The site on this Luteibacter protein, an antitoxin Xre/MbcA/ParS-like toxin-binding domain-containing protein, poses a problem of mixed chemistry. Its helices and loops set nonpolar side chains among many carboxylates and a few arginines, so a binder must cover greasy surface without stranding charges away from water.

The target sequence, possibly one domain of the protein, is: MSVRVLCDTARVLAAARRIEPNRARRRAWYVEDPIAELGFRTAEDLVEAGETSRLIAMIEAIRTHERNR

The starting binder is a nanobody (VHH): DVQLVESGGGLVHPGGSLRLSCAASGRTSDLYNMGWFRQAPGKDREFVAAIRWIDDTTYYADSVQGRFTISRDNDKNSVYLQMNSLKPEDTAVYYCAARDGDLFGVKSSFYDYWGRGTQVTVSS

Computed backbone of the complex, before any changes:
């Protein structure tokens, strides 16, 4: 596992923590939950494919939208 | 604290159409994804369609792509599943589902709220 992938994993989990504070659910989501709008890939798949920024942008859009409602 | 109520199921001949409705009540402002799952007798519950309420992005299982359309109303408290060109393989109990607490995806174990289901039967 590359240093970039390790760093990007931490970035995604940190962003996801802000909307899912339960560590067990957040980590299970990261490896198990396919994201339909991103080709039915898990967050882990996306990070390994180099799409970390796209995934974080989706997480941030959700958080910002909820706060502004 | 969210309740989901499905309606619109029934018996239809192959090639026919049905429209399912799901009304959400309670704390609906925290929902990210609403969608539909189905379970045929003796099979696992499977994803059918979902809509992300932030931007109305829709997604479909391959088996229903092009035949089913998910939509929602303006107040985001109801979602609909228009089912066209129905096949006997579509026979199942259809469940409306929603996720509490924010993360997104299609695995059923991450959906927190479920309706009781509505039967759809496609038969001659």
């Amino acid at each position: 596992m590359s240093v970039r992938v390790l760093c990007d994993t931490a970035r995604v989990l940190a962003a996801a923590r802000r909307i899912e504070p339960n560590r067990a659910r957040r980590r299970a989501w990261y490896v198990e939950d396919p994201i339909a709008e991103l080709g039915f890939r898990t967050a882990e798949d996306l990070v390994e494919a180099g799409e970390t920024s796209r995934l974080i942008a989706m997480i941030e859009a959700i958080r910002t939208h909820e706060r502004n409602r | 604290d969210v309740q989901l109520v499905e309606s619109g199921g029934g018996l239809v001949h192959p090639g026919g159409s049905l429209r399912l409705s799901c009304a959400a009540s309670g704390r609906t402002s925290d929902l990210y994804n609403m969608g539909w799952f189905r379970q045929a007798p003796g099979k696992d519950r499977e994803f059918v369609a979902a809509i992300r309420w932030i931007d109305d992005t829709t997604y479909y299982a391959d088996s229903v792509q092009g035949r089913f359309t998910i939509s929602r109303d303006n107040d985001k408290n109801s979602v609909y599943l228009q089912m066209n060109s129905l096949k006997p393989e579509d026979t199942a109990v259809y469940y409306c589902a929603a996720r509490d607490g924010d993360l997104f995806g299609v695995k059923s174990s991450f959906y927190d709220y479920w309706g009781r289901g509505t039967q759809v039967t496609v038969s001659s």

All structures and outcomes here come from a structural model and are plausible predictions, untested by experiment. Numbering is sequential along each chain, not by an antibody scheme, and residues belong to the binder unless marked as the target's.

At the start, the third binding loop, CDR3, supplies most contacts. Its Leu103, Phe104, Val106 and Phe110 provide packing, while Arg99, Lys107 and Asp112 pair with target Asp33, Glu32 and Arg25, respectively. Each mutant is made from the best design so far, called the template.

## Mutant 1

Phenylalanine in place of Tyr59, valine in place of Leu103 and leucine in place of Phe104 are computed to be unfavorable. In the template, Leu103 rests on target Ile19 and Trp29, and Phe104 on target Ile35, Met58 and Ile62. The mutant cannot be placed reliably, so poorer filling of this nonpolar surface is only an inference.

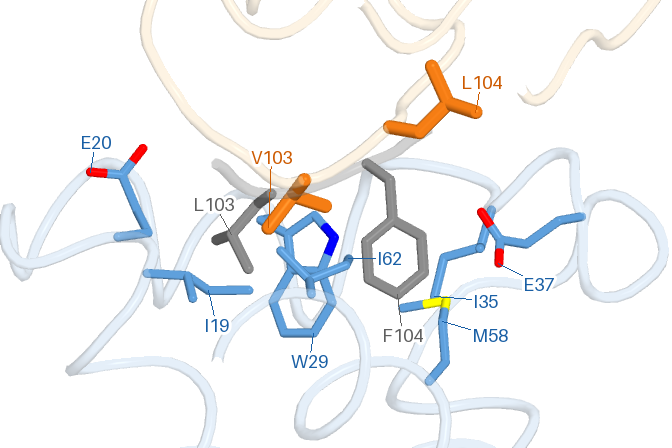
Leucine at 104 and valine at 103 near target Trp29 and Ile62, with old side chains gray, new ones orange and target residues blue. These views use one predicted model apiece and draw its polar contacts as dashes; a bond that most other predictions lack is treated as absent in the text.

## Mutant 2

With methionine in place of Tyr59, valine in place of Phe104 and tyrosine in place of Val106, the nanobody is less likely to bind, by the model. Val106 fits against target Pro34, Ala36 and Phe40 while its backbone hydrogen-bonds to that loop. Tyrosine may be too bulky there, although no dependable structure confirms this.

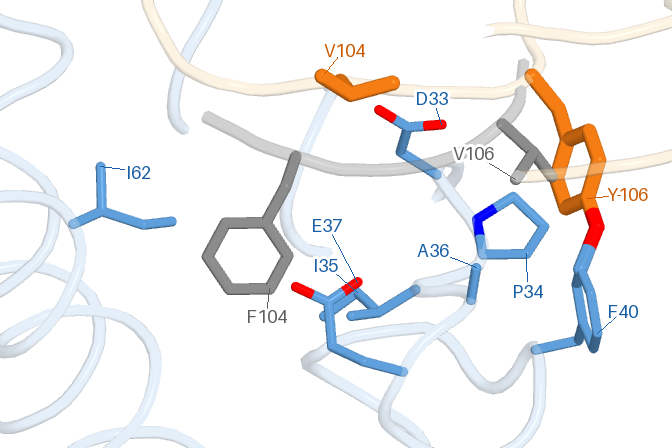
Valine at 104 and tyrosine at 106 beside target Pro34, Ala36 and Phe40.

## Mutant 3

Asparagine in place of Asp100, methionine in place of Gly101 and methionine in place of Phe110 are computed to be favorable, and the mutant becomes the template. Asn100 hydrogen-bonds to target Arg25, which the aspartate only grazed. Met101 lies against target Glu20, Arg25 and Trp29, where glycine made no lasting contact, and Met110 keeps the ring's partners. The added packing plausibly outweighs losses that include the salt bridge from Arg52 to target Glu37, but no mutation is tested alone.

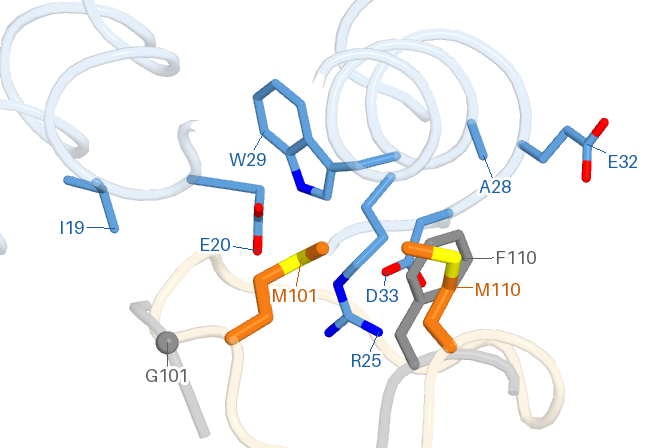
Methionines at 101 and 110 with target Glu20, Arg25, Ala28 and Trp29.

## Mutant 4

Leucine in place of Trp53, valine in place of Phe104 and threonine in place of Val106 make binding less likely, by the model. The nanobody shifts, and position 104 trades packing on target Ile35, Met58 and Ile62 for backbone hydrogen bonds to target Ala36 and Glu37. Thr106 adds a hydrogen bond to target Pro34, and position 53 stays out of contact. Ile54 loses target His65 and Arg69, which may add to the cost.

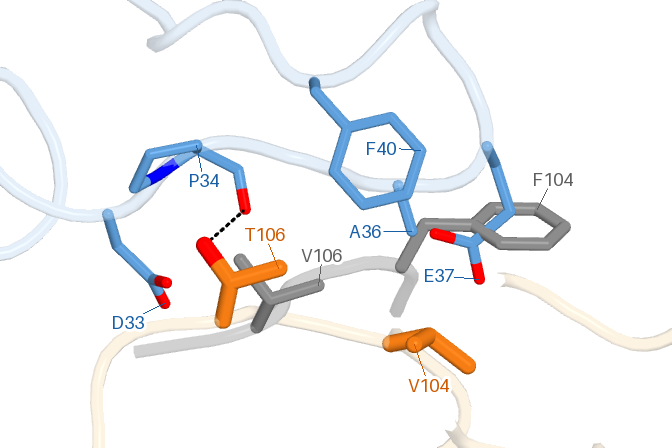
Valine at 104 and threonine at 106 near target Pro34 and Glu37, with the old binder laid onto the new pose.

## Mutant 5

The combination of leucine in place of Arg99 and serines in place of Leu103 and Phe104 is computed to be strongly unfavorable. No trustworthy complex emerges. The mutations remove the charge that pairs with target Asp33 and two large nonpolar side chains, whose packing small polar serines are unlikely to replace.

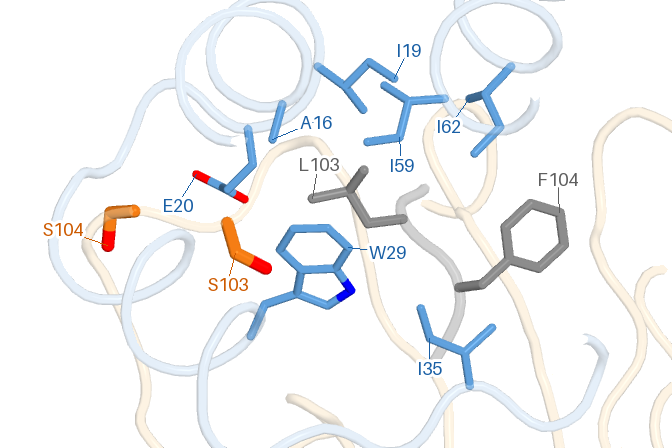
Serines at 103 and 104, laid onto the template's pose, near target Ile19, Trp29 and Ile62.

## Mutant 6

A mutant with leucine in place of Tyr59, isoleucine in place of Phe104 and aspartate in place of Gly105 is far less likely to bind, by the model. Its position is uncertain. Gly105 skirts target Asp33 and Pro34 in the template, so aspartate could bring both crowding and charge repulsion.

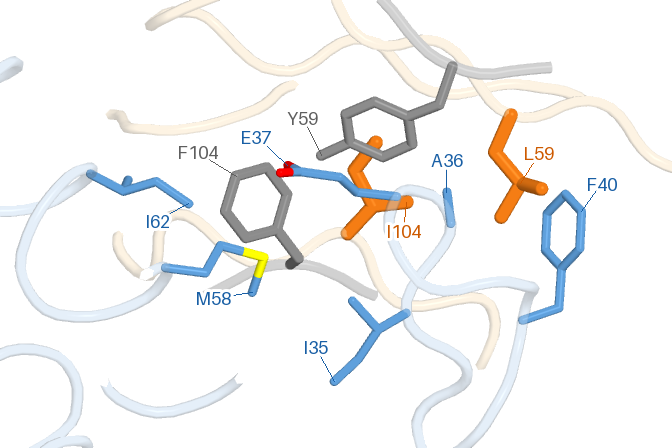
Isoleucine at 104 and leucine at 59 with target Ala36, Glu37 and Met58.

## Mutant 7

Methionine in place of Ile54, proline in place of Met101 and alanine in place of Val106 are computed to be highly unfavorable. The new contacts cannot be determined. Proline restricts the backbone and lacks methionine's reach toward target Trp29, while alanine offers target Phe40 less surface, and either could contribute.

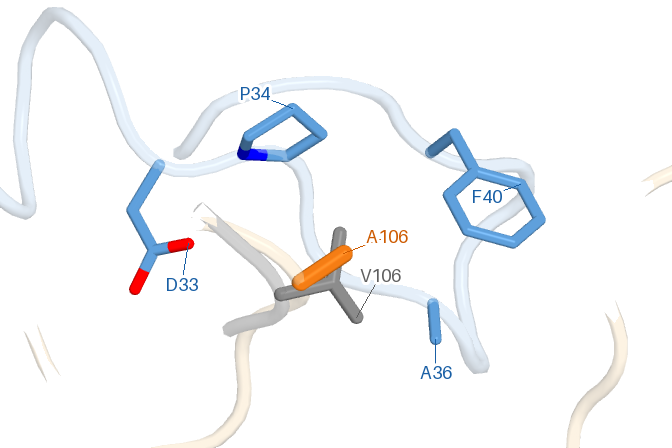
Alanine at 106 facing target Pro34, Ala36 and Phe40.

## Mutant 8

With tyrosine in place of Asp55, serine in place of Phe104 and asparagine in place of Gly105, modelled binding becomes much less likely. Asp55 only brushes target His65, so the likelier causes are the loss of nonpolar bulk at 104 and of glycine's flexibility at 105. No reliable arrangement is available to check this.

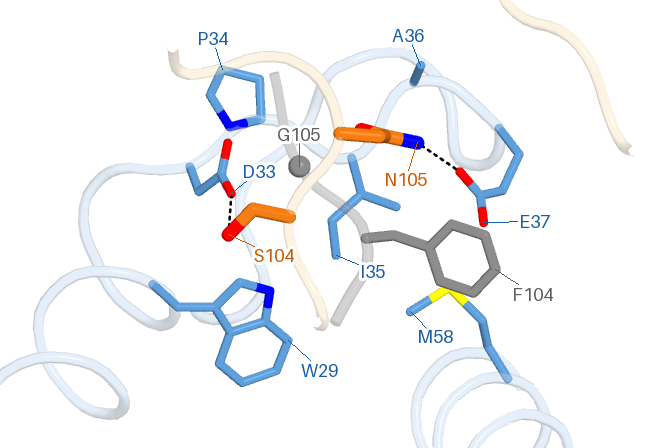
Serine at 104 and asparagine at 105 near target Trp29, Asp33 and Ile35.

## Mutant 9

Valine in place of Arg52, lysine in place of Gly105 and leucine in place of Val106 are computed to be very unfavorable. The model finds no convincing placement. Arg52 makes little contact in this template, which suggests that the trouble lies in two enlarged neighbors beside target Asp33 and Pro34.

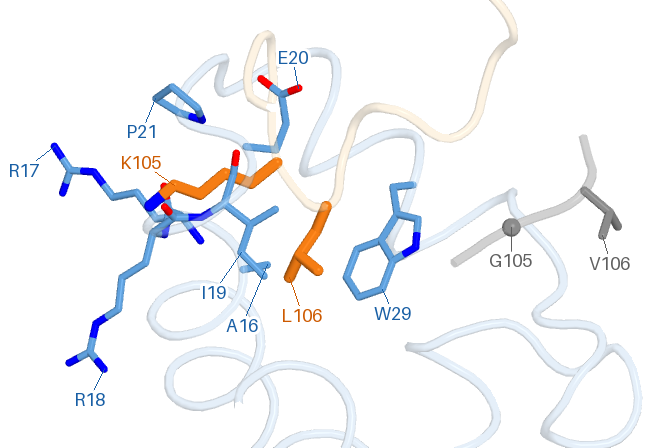
Leucine at 106 and lysine at 105, laid onto the template's pose, with target Ala16 to Pro21 and Trp29.

## Mutant 10

Putting glutamine in place of Tyr59, leucine in place of Asn100 and isoleucine in place of Val106 lowers the modelled likelihood of binding. Leucine's side chain cannot keep the hydrogen bond to target Arg25, and glutamine lacks the ring that covers target Ala36 and Glu37. With the geometry unresolved, both explanations are tentative.

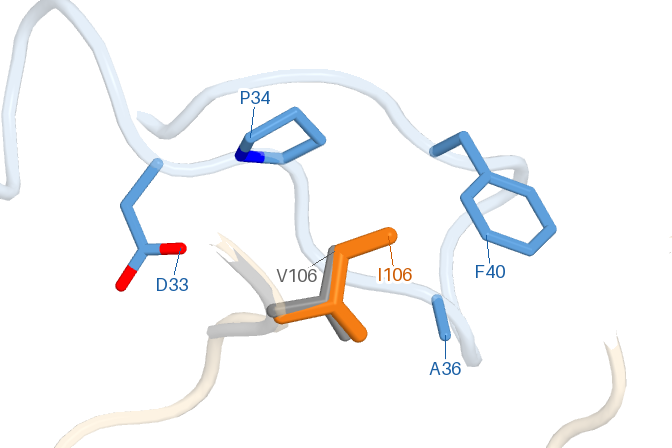
Isoleucine at 106 beside target Asp33, Pro34 and Phe40.

## Mutant 11

Tyrosine in place of Leu103, with serines in place of Val106 and Asp112, is computed to be strongly unfavorable. Serine at 112 cannot form the salt bridge to target Arg25, and tyrosine may fit poorly where leucine nestles among target Ala16, Ile19, Trp29 and Ile59. The mutant's own contacts remain unknown.

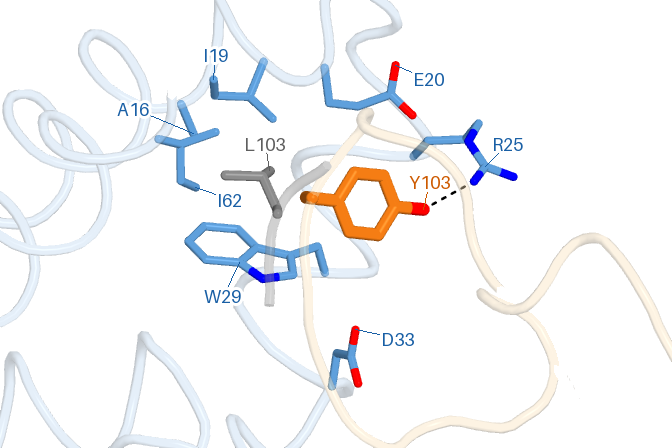
Tyrosine at 103 with target Ala16, Ile19 and Trp29.

## Mutant 12

Given tyrosine in place of Arg99, valine in place of Phe104 and tyrosine in place of Lys107, the nanobody is far less likely to bind, by the model. It settles into no clear orientation. Two positive charges disappear from beside target Asp33, including its salt-bridge partner, probably weakening the match to this acidic stretch.

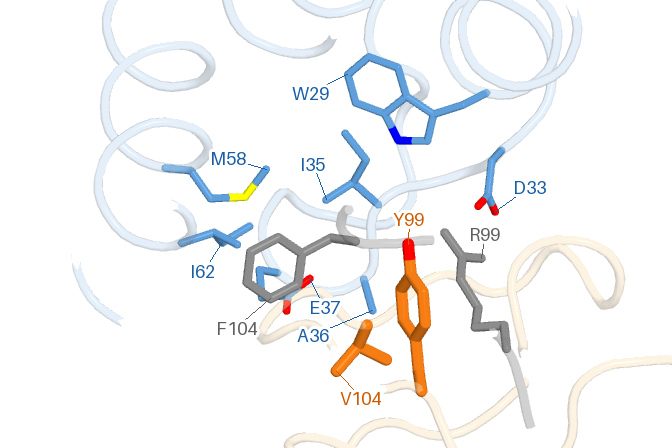
Valine at 104 and tyrosine at 99 near target Trp29, Asp33 and Ile35.

## Mutant 13

Leucine in place of Trp53, serine in place of Asp102 and threonine in place of Val106 are computed to be favorable, and all three are carried forward. Asp102 held a negative charge near target Glu66, whereas serine hydrogen-bonds to it. Threonine, shaped like valine, keeps the backbone bonds and adds a hydrogen bond to the backbone of target Pro34. Leu53 makes no steady contact, and Arg52 regains its salt bridge to target Glu37.

Mutant 4 shares the mutations at 53 and 106, so the difference between the two lies in gaining Ser102, retaining Phe104, or both.

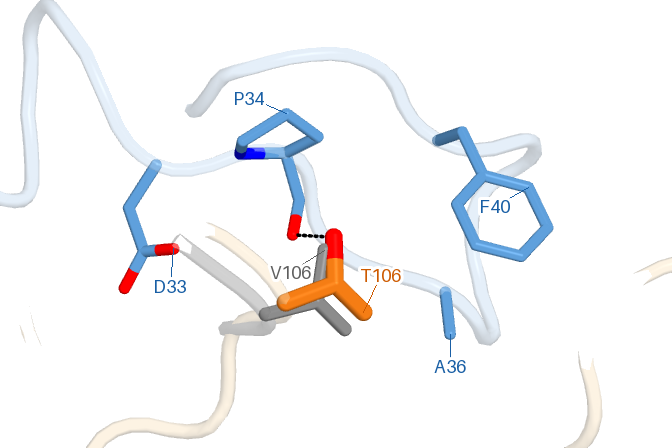
Threonine at 106 against target Asp33, Pro34, Ala36 and Phe40.

## Mutant 14

Valine in place of Ile54, arginine in place of Leu103 and threonine in place of Gly105 leave binding much less likely, by the model. No credible complex results. Arginine would bring a charge to the largely nonpolar patch around target Ile19, Trp29 and Ile59, and a branched residue at 105 may distort CDR3.

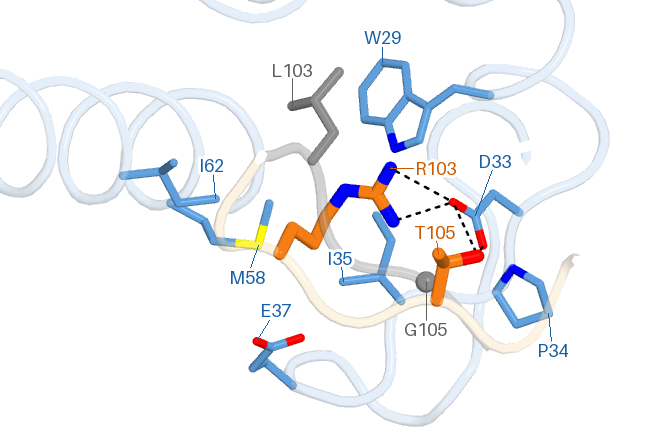
Arginine at 103 and threonine at 105 near target Trp29, Asp33 and Pro34.

## Mutant 15

Together, valine in place of Ile54, phenylalanine in place of Asp55 and asparagine in place of Thr106 are computed to be unfavorable. Asn106 still touches target Pro34 but loses the hydrogen bonds to that loop, and the shorter Val54 reaches only target His65. New packing by Phe55 on target Ala61 and Ile62 apparently does not compensate.

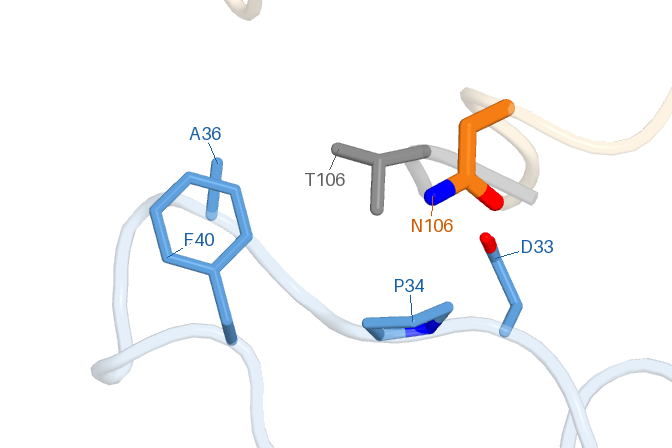
Asparagine at 106 with target Asp33, Pro34 and Phe40.

## Mutant 16

With arginines in place of Tyr32 and Asn100, and isoleucine in place of Met101, the design is less likely to bind, by the model. Arg32 gains a salt bridge to target Glu66, but Arg100 sets a like charge beside target Arg25 where there was a hydrogen bond. Ile101 also misses target Trp29, and Arg52 loses its salt bridge. These costs seem to dominate.

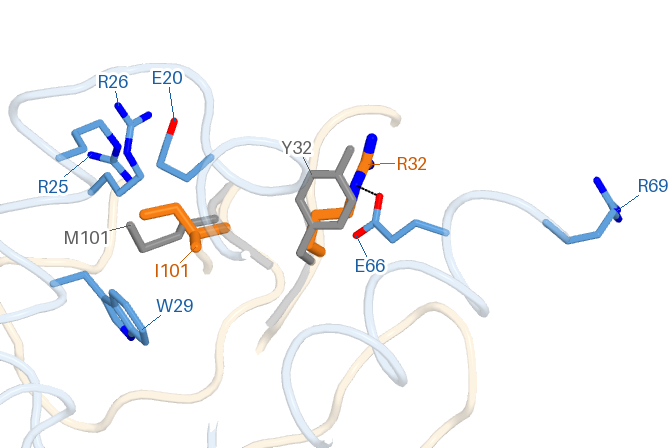
Isoleucine at 101 and arginine at 32 with target Glu20, Arg25, Trp29 and Glu66.

## Mutant 17

Glycine in place of Asp55, arginine in place of Lys107 and phenylalanine in place of Met110 are computed to be unfavorable. Arg107 keeps the charge but not lysine's salt bridge to target Glu32, and Gly55 gives up most contact with target His65. Phe110 retains methionine's partners and adds target Glu32, so the contacts point more toward the other two mutations.

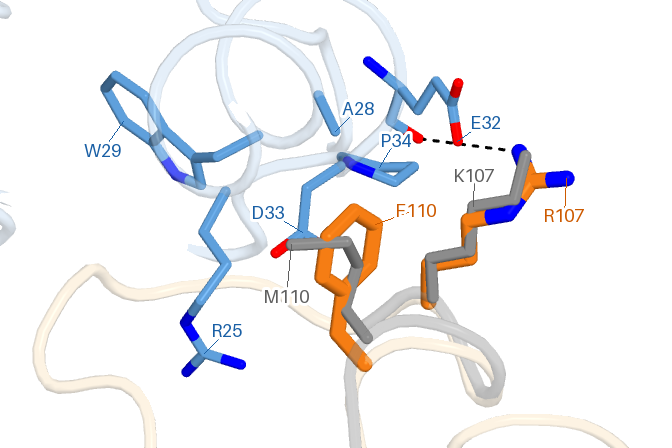
Phenylalanine at 110 and arginine at 107 beside target Trp29, Glu32 and Asp33.

## Mutant 18

Isoleucine in place of Tyr32, histidine in place of Arg52 and valine in place of Ile54 sharply reduce the modelled likelihood of binding. Neither Ile32 nor His52 holds a contact, and Val54 loses target Glu66 and Arg69. The salt bridges from position 52 to target Glu37 and from Lys107 to target Glu32 both vanish, which probably contributes.

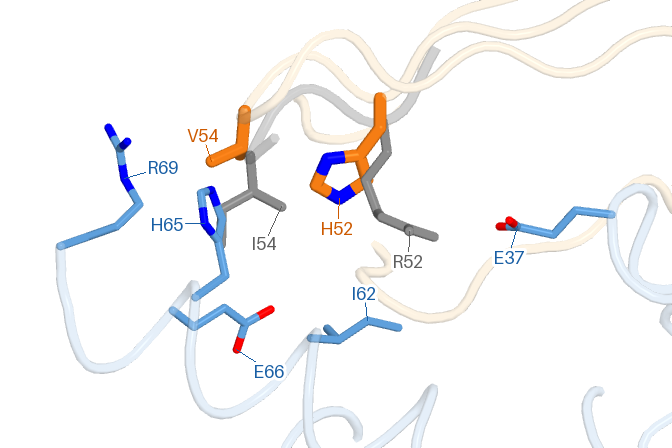
Valine at 54 and histidine at 52 with target Glu37, His65 and Arg69.

## Mutant 19

Lysine in place of Tyr32, valine in place of Phe104 and tryptophan in place of Tyr111 are computed to be strongly favorable, and all are kept. Lys32 lies against target Glu66, which tyrosine scarcely reached, and offers a complementary charge. In this template Phe104 makes only a backbone hydrogen bond to target Trp29, whereas Val104 packs against target Ala36 and Glu37 and bonds to both through its backbone. Leu103 gains target Ile35, and Met101 and Ser102 gain target Ile19, while Asn100 and Met101 release target Arg25.

Trp111 has no steady target contact, so the contacts do not explain any part it plays. Valine at 104 also appears in unfavorable mutants 2, 4 and 12, so it cannot take sole credit, and its value may depend on its neighbors.

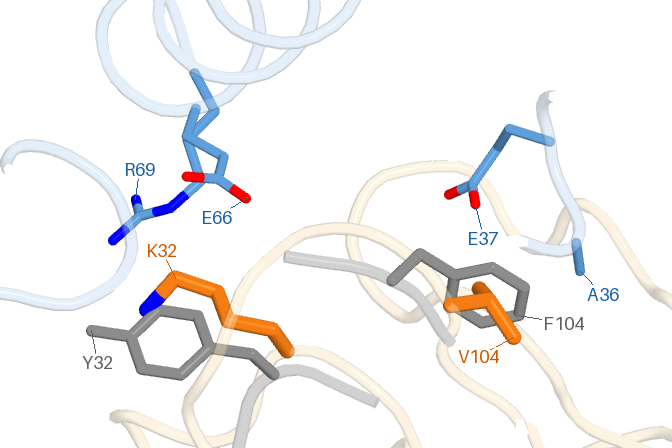
Valine at 104 and lysine at 32 with target Ala36, Glu37 and Glu66.

## What the predictions favor

Mutant 19 is the best design overall and, by the model, is far more likely to bind than the starting nanobody: DVQLVESGGGLVHPGGSLRLSCAASGRTSDLKNMGWFRQAPGKDREFVAAIRLIDDTTYYADSVQGRFTISRDNDKNSVYLQMNSLKPEDTAVYYCAARNMSLVGTKSSMWDYWGRGTQVTVSS

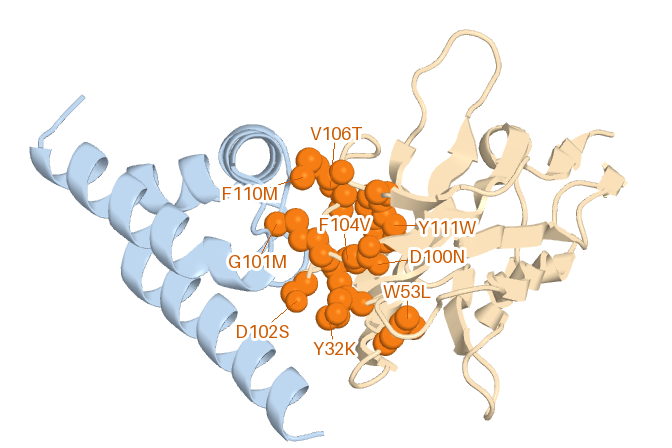
The whole final complex, with the target pale blue, the binder pale orange and side chains that differ from the start as orange spheres.

The predictions favor a CDR3 that combines nonpolar packing with backbone hydrogen bonds. Met101, Leu103 and Met110 together cover target Ile19, Trp29, Ile35 and Met58. Compact, branched residues at 104 and 106 lie along the target loop from Asp33 to Glu37, with glycine between them, although the preferred size at 104 appears to depend on context. Ile54 extends the packing to target His65 and Arg69.

Around this core, the model prefers complementary polar groups: Arg52, Arg99 and Lys107 toward target Glu37, Asp33 and Glu32, Lys32 and neutral Ser102 beside target Glu66, and Asp112 opposite target Arg25. Because the mutations come in groups, the things to avoid are inferences: like charges near target Arg25 or Glu66, lost salt bridges, polar or charged residues at 103, any side chain at 105, and departures from the shape of valine or threonine at 106.